Binder variants against a Myxococcales DUF1877 protein

A tryptophan on a surface loop is the most distinctive residue of this site on the DUF1877 domain-containing protein from Myxococcales. The site also takes in the target's N-terminus and a loop of aspartate, glycine and tyrosine. All structures and outcomes here are computed, so they are plausible but untested by experiment.

Target: MSINGNFRRVSADQLRDLLASPEQVNDVVYPPEDEDSDDDTSSNADHLPMEKNWHGLHFLLTGTAWEGASPLNFIAAGGQRVGEEDVGYGPPRAFTPQQVKDISRALEGVDGEGLRRRFNARKMDELEIYPQGWSDNDAEESLESLLEDFDALRSFLREGAEQGQALLVYLN

Starting 82-residue minibinder: GSLKDYFKDPEKKKEAIEFLERFMEENGLEKDPDKKGLIKMIIHLLKAGLYEDFLSIAKYDKEFLKNEKFKEFVEFLKKVSQ

Here is the predicted structure of the unmutated complex.
């Protein structure tokens, strides 16, 4: 089917517990429905789905398919795997609260016009950026979708850094 | 063991890449808009030497694991990585 990128903020204590007992990670990534709560869930506020755009955004941030300098390479690389538990396409990669602060600082320094200039559908297809077929789509629509997801990701990590949160990055 | 050590032998790496390319061809995956990106990503990760990511994606794909040859390939590599 497809591979979806996901970002989930967790507390420092939750990350510590997950690293000590990785079998618990599925309950964090796929929380049980709470029948006693009608509020908007803070777990939804701590989950940013990126769908198919995760790899395109990685390319815009780093200029590579799978490499790149820390901390902007966090979408596709870095962090620490949470055990061997499968949450879809393997275990999540985890970033500590300090790493989240470093990532957030780097994201705040990203020039949006630089991201626009790096977008190149033909090059992205040559580098096999998921889901491929970038050249078959409207380039402006694809770029604007990526930039909207960049803005959402930047805000998501800014909030996480301010709250001292850790981050899980995973594919499902 | 480790996949890094196993794939230091270029013949083993070549054989694995050729298997995946045949798997892609024999199952028409390059013409399948839903599966094209996935199989090409798996092959790319192997070629790039990103073996942990390669195995993680390959060993958890439920659709490709329905193919017995693909399943055997993944099971062998899981044993190598242990």
């Amino acid at each position: 089917m497809s591979i979806n990128g996901n970002f989930r903020r967790v507390s420092a204590d939750q990350l510590r517990d997950l690293l000590a007992s990785p079998e618990q990670v599925n309950d964090v990534v796929y929380p049980p429905e709470d029948e006693d709560s009608d509020d908007d869930t803070s777990s939804n506020a701590d989950h940013l789905p990126m769908e198919k755009n995760w790899h395109g955004l990685h390319f815009l941030l780093t200029g590579t398919a799978w490499e790149g300098a820390s901390p902007l390479n966090f979408i596709a690389a870095g962090g620490q795997r949470v055990g061997e538990e499968d949450v879809g396409y393997g275990p999540p990669r985890a970033f500590t609260p300090q790493q989240v602060k470093d990532i957030s600082r780097a994201l705040e320094g990203v020039d949006g016009e630089g991201l626009r200039r790096r977008f190149n559908a033909r090059k992205m297809d040559e580098l096999e950026i998921y889901p491929q077929g970038w050249s078959d789509n409207d380039a402006e629509e694809s770029l604007e979708s990526l930039l909207e997801d960049f803005d959402a990701l930047r805000s998501f990590l800014r909030e996480g850094a301010e709250q001292g949160q850790a981050l899980l990055v995973y594919l499902n | 063991g480790s996949l890094k050590d196993y794939f230091k032998d270029p013949e083993k790496k070549k054989e694995a890449i050729e298997f995946l390319e045949r798997f892609m061809e024999e199952n028409g995956l390059e013409k399948d808009p839903d599966k094209k990106g996935l199989i090409k990503m798996i092959i790319h990760l192997l070629k790039a030497g990103l073996y942990e990511d390669f195995l993680s994606i390959a060993k958890y794909d439920k659709e490709f694991l329905k193919n017995e040859k693909f399943k055997e390939f993944v099971e062998f590599l899981k044993k190598v990585s242990q």

The binder gathers M41, H44 and L45 from helix 3, and L50 from the following loop, around target W66. Binder L38 and M41 cover target I3. From helix 4, E52 pairs with target R81, while I57 and Y60 lie against target Y89. Each trial alters the best design so far, called the parent.

Trial 1 combines K40R and Y60N, and predicted binding is about unchanged. The arginine keeps lysine's contact with target Q132 and adds a salt bridge to E128. The asparagine hydrogen-bonds to target D86 but gives up tyrosine's contacts with Y89, G90 and the E84 backbone, so gains and losses may cancel.

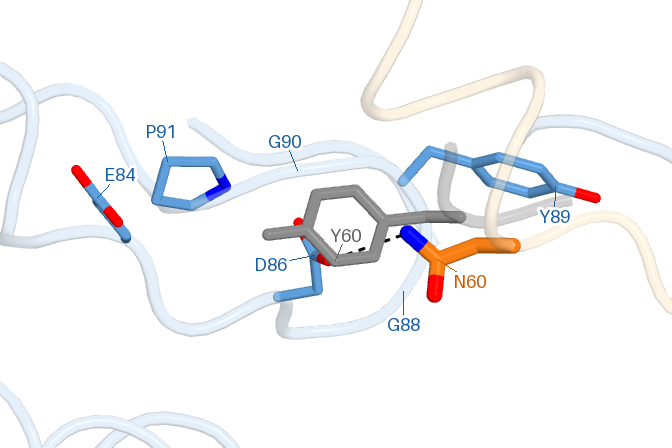
Y60N beside target D86, Y89 and G90, with the old side chain gray, the new one orange and target residues blue. The close-ups each come from a single predicted structure, whose polar contacts are dashed; the text follows the consensus of the predictions, so the two can differ.

Trial 2 pairs G37A with Y60N, again with little predicted effect. The added methyl rests on target Y130, which glycine only grazed, and N60 retains just the D86 contact. The binder shifts, bringing L38 onto target Y89 and taking L50 off target W66.

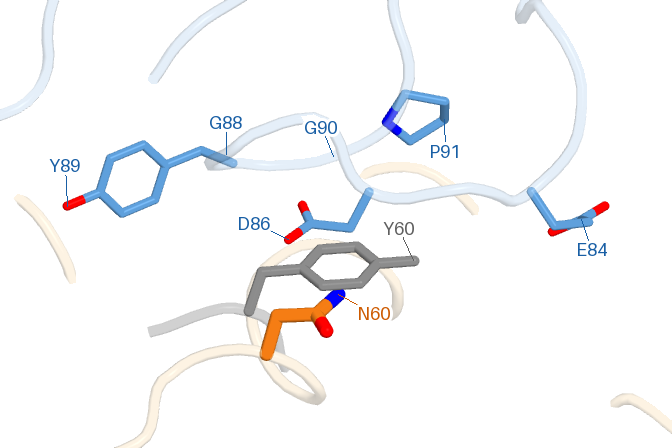
Y60N with target E84, D86 and Y89.

In trial 3, K40R alone is predicted to make no real difference. Arginine lies against target Q132 as lysine did, without the salt bridge seen in trial 1. Either long, positive side chain seems to serve.

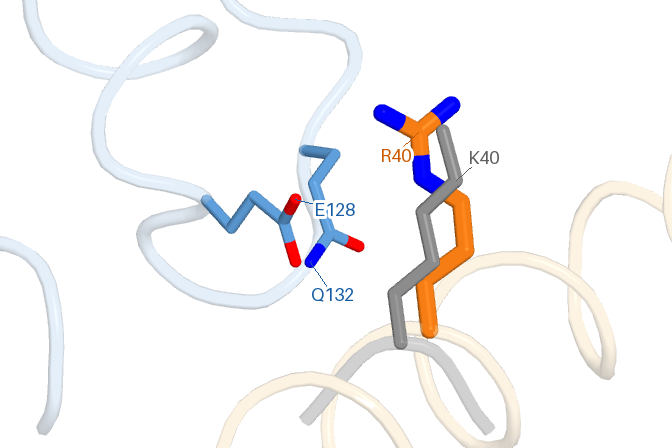
K40R with target E128 and Q132.

Trial 4, D53A, is predicted to impair binding. The aspartate has no persistent target partner, yet without it the binder cannot be placed reliably. The contacts do not explain this.

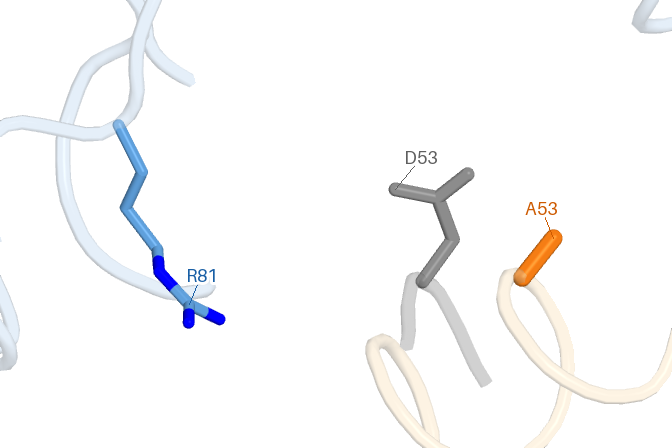
D53A with target R81.

Trial 5 makes I57H, a swap expected to impair binding. Isoleucine sat against target Y89, and the histidine variant has no dependable docking position. A rigid, polar ring may fit poorly where an aliphatic side chain met the tyrosine.

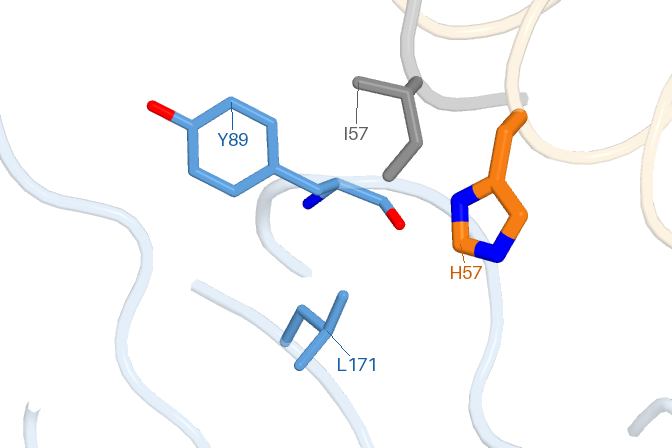
I57H with target Y89 and L171.

With L45I in trial 6, the prediction is impaired binding. Leucine touched target W66, whereas its isomer leaves the complex uncertain. Branching closer to the backbone may spoil the fit against the indole or suit helix 3 less well.

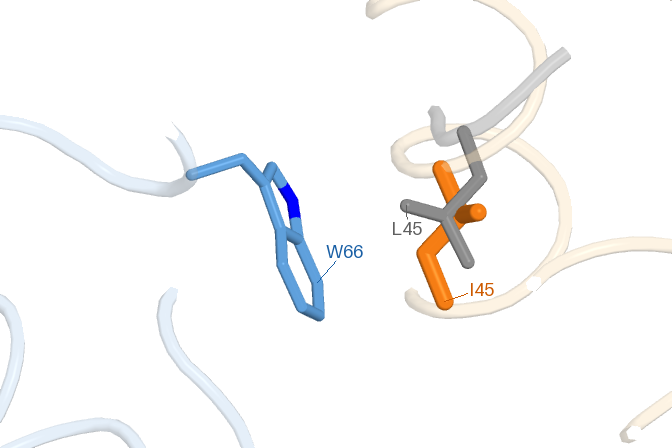
L45I with target W66.

Trial 7 introduces D34Q and L45M, which together are predicted to impair binding. D34 only brushed target M1, L45 contacted target W66, and no convincing complex emerges after the swaps. Losing leucine is a plausible cause, but the two effects cannot be separated.

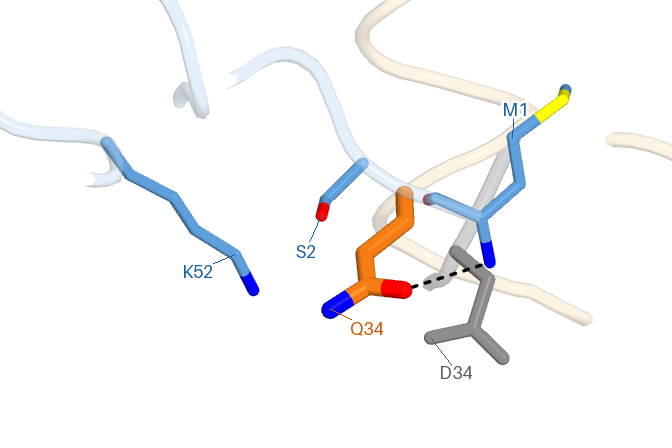
D34Q with target M1, S2 and K52.

In trial 8, I57A and Y60H leave predicted binding about level. Alanine no longer reaches target Y89, while histidine touches that ring and hydrogen-bonds to D86 and the G88 backbone. The binder moves, with D34 gaining target S2 and Y130 as L45 and L50 leave target W66. This looks like an even trade, and the starting design remains the parent.

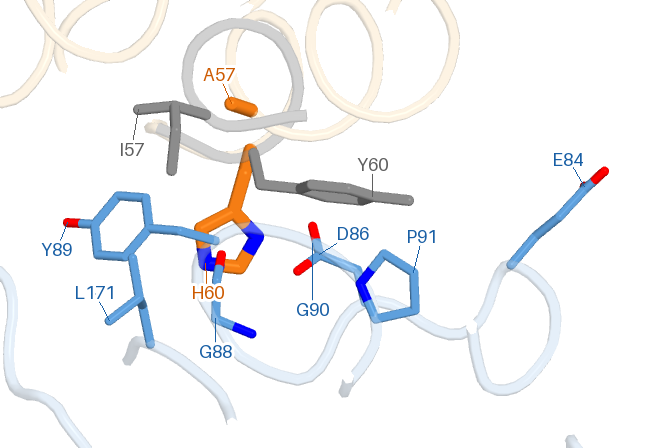
Y60H and I57A with target D86, G88, Y89 and L171.

Trial 9 brings in L38I and L50R, and the pair is predicted to improve binding. I38 extends leucine's contact with target I3 to M1 and S2. R50 stays against target W66 and adds a salt bridge to E67, as suits a long side chain with a charged tip. Elsewhere, the binder's G37 backbone bonds to target Q132, which K40 releases, and binder K62 pairs with target D86. Neither swap can be credited alone, and both carry forward.

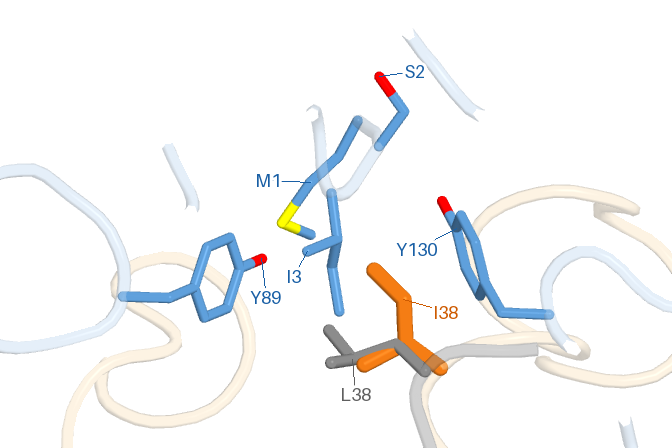
L38I with target M1, S2 and I3.

Trial 10 tests K35Y, which is predicted to impair binding. Tyrosine settles on target M1, which lysine scarcely reached, but binder D34 loses both M1 and its salt bridge to target K52. The G37 backbone bond also goes. The ring may displace more useful contacts than it supplies.

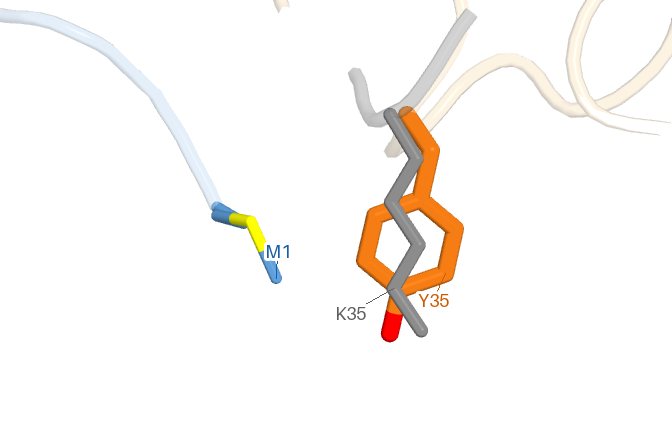
K35Y with target M1.

Trial 11 applies Y60N alone, and it is predicted to improve binding greatly. Tyrosine spread over target D86, Y89, G90 and P91, whereas asparagine hydrogen-bonds to D86 and tucks against G88 and Y89. Binder H44 also gains contact with target W66 and a hydrogen bond to E128. A compact amide may seat this loop better, but the neutral results of trials 1 and 2 suggest that the benefit depends on the surrounding sequence. N60 joins the parent.

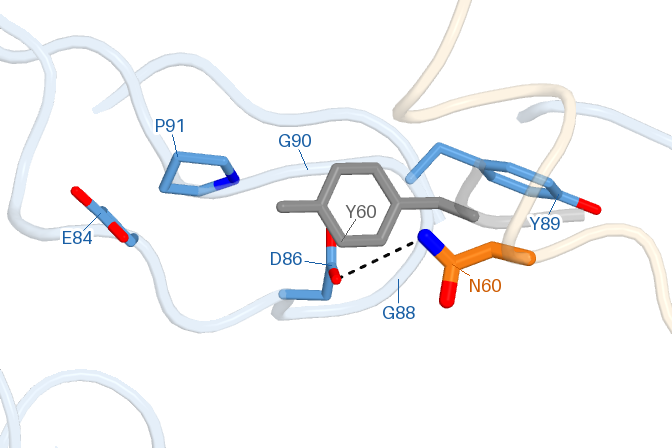
Y60N with target D86, G88, Y89 and P91.

In trial 12, S56F impairs predicted binding. Serine only skimmed the target's Y89 loop, while phenylalanine presses on R81, G90 and P91. Binder D53 gains a salt bridge to target R81, but N60 loses its packing against target D86, so the bulky ring may disturb the neighboring fit.

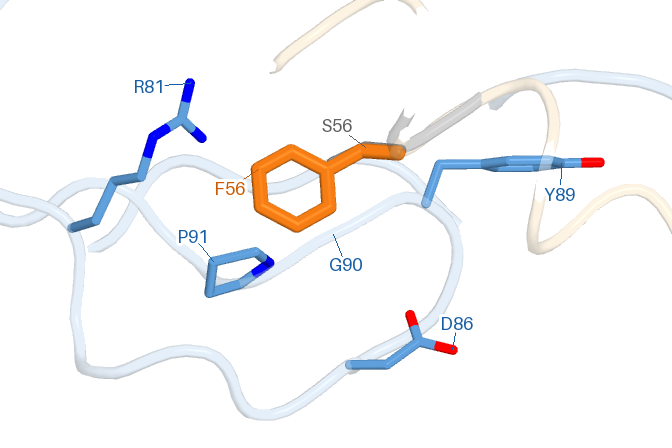
S56F with target R81, G90 and P91.

Trial 13, S56N, is expected to improve binding. Asparagine turns serine's glancing approach into steady contact with target G90. Glycine leaves the loop backbone exposed, and a modestly longer side chain probably reaches it without crowding. The parent takes on N56.

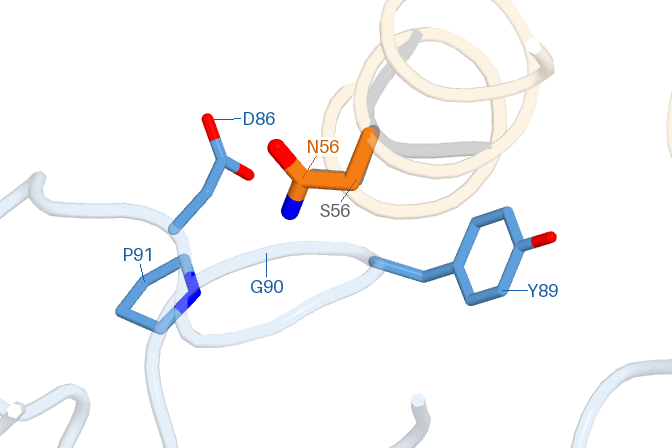
S56N with target Y89, G90 and P91.

For N60S in trial 14, the model predicts impaired binding. Serine keeps the hydrogen bond to target D86 and the Y89 contact, but loses the G88 backbone bond that asparagine makes in this parent. Binder K59 also loses its salt bridge to D86, although binder D61 gains a hydrogen bond to Y89. Serine seems too short to span the loop.

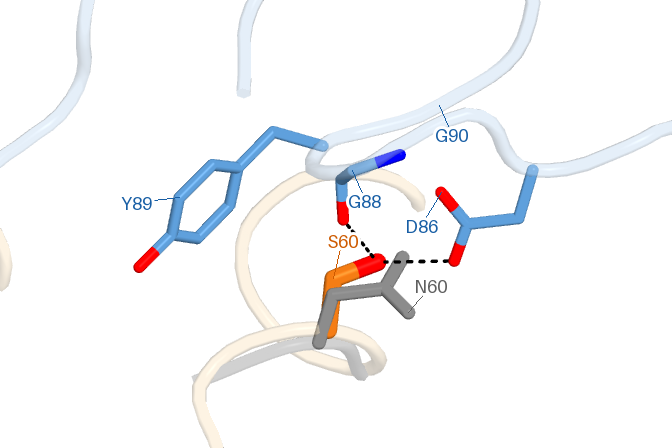
N60S with target D86, G88 and Y89.

Trial 15 makes E63D, and predicted binding holds steady. Either acid in helix 5 is only just within reach of target M1, so shortening it probably matters little. The parent keeps E63.

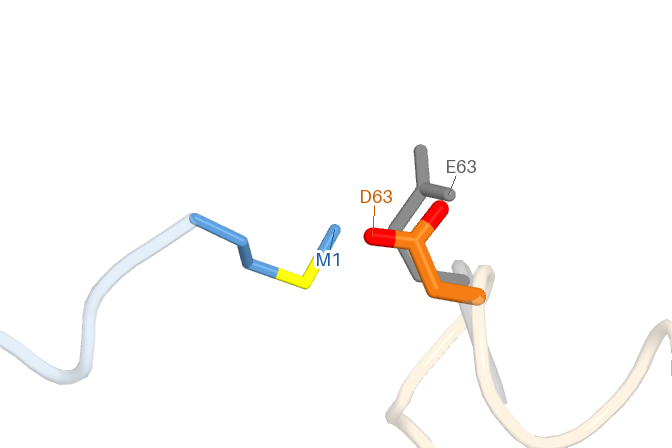
E63D with target M1.

E52D, in trial 16, is predicted to be about neutral. Aspartate preserves glutamate's salt bridge to target R81, suggesting that charge matters more than length here. E52 stays.

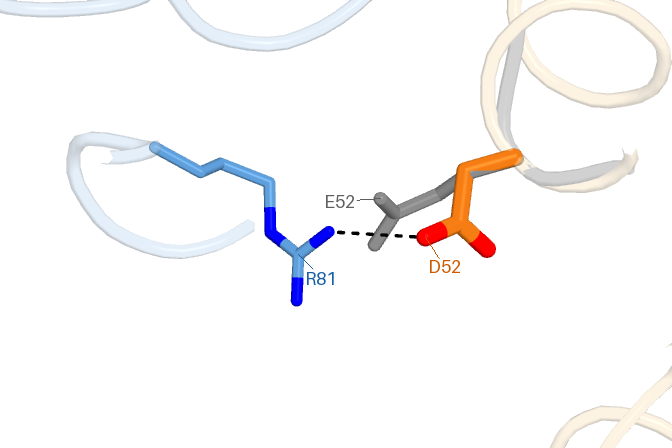
E52D with target R81.

Trial 17 tries N60K, which is predicted to impair binding. Lysine forms a salt bridge with target D86 and retains the G88 backbone bond and Y89 contact. However, asparagine's close packing on D86 and G88 goes, binder K59 loses D86, and binder R50 leaves target W66. The adjacent lysines may compete for the same carboxylate.

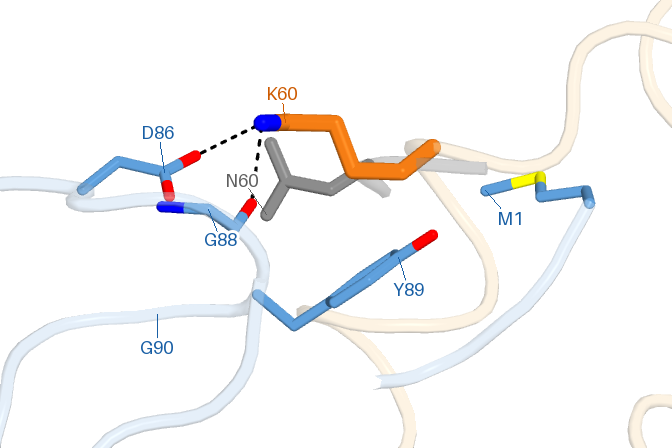
N60K with target D86, G88 and Y89.

In trial 18, D34V with L45I is predicted to impair binding severely. The parent's D34 lay at the fringe of target M1 and its L45 against target W66, but the variant has no trustworthy placement. L45I was unfavorable alone in an earlier parent and probably contributes, while the valine's share is unknown.

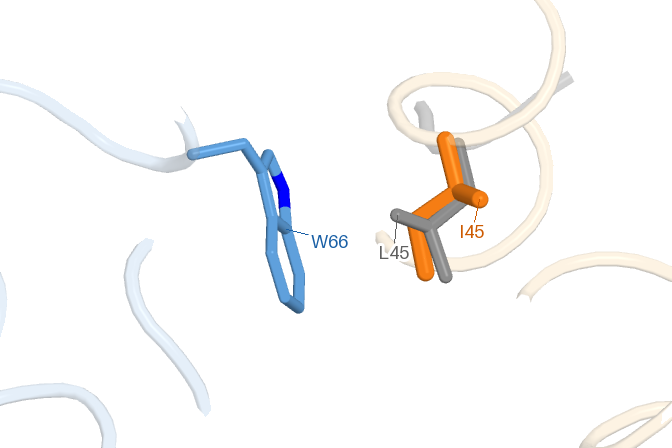
L45I with target W66, the variant overlaid on the earlier design's pose.

The best design overall is that of trial 13, carrying L38I, L50R, S56N and Y60N. It is predicted to bind far better than the start, and its interface is modelled with confidence.

Final sequence: GSLKDYFKDPEKKKEAIEFLERFMEENGLEKDPDKKGIIKMIIHLLKAGRYEDFLNIAKNDKEFLKNEKFKEFVEFLKKVSQ

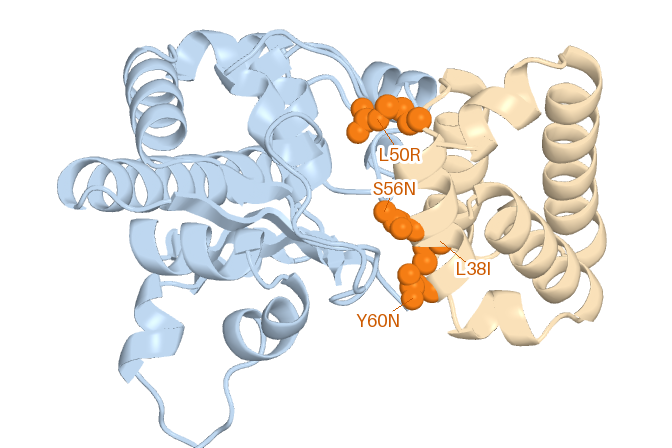
The final complex, with the target pale blue, the binder pale orange and side chains that differ from the start as orange spheres.

The predictions favor a largely nonpolar center, with binder I38, M41 and I57 on target I3, I57 also on target Y89, and binder M41, H44 and L45 around target W66. Polar groups surround it. In the final model, binder R50 lies on W66 and hydrogen-bonds to the target backbone at W66 and A76, H44 bonds to target E128, and binder position 52 offers target R81 an acid, for which either length appears adequate. Along the target's D86 to G90 loop, compact amides are favored at binder positions 56 and 60, with K59 paired to D86.

The predictions discourage aromatic bulk at binder positions 35 and 56, histidine at 57, serine or lysine at 60, alanine at 53, and replacing L45, particularly with isoleucine. An added contact is best judged together with the neighboring contacts it costs.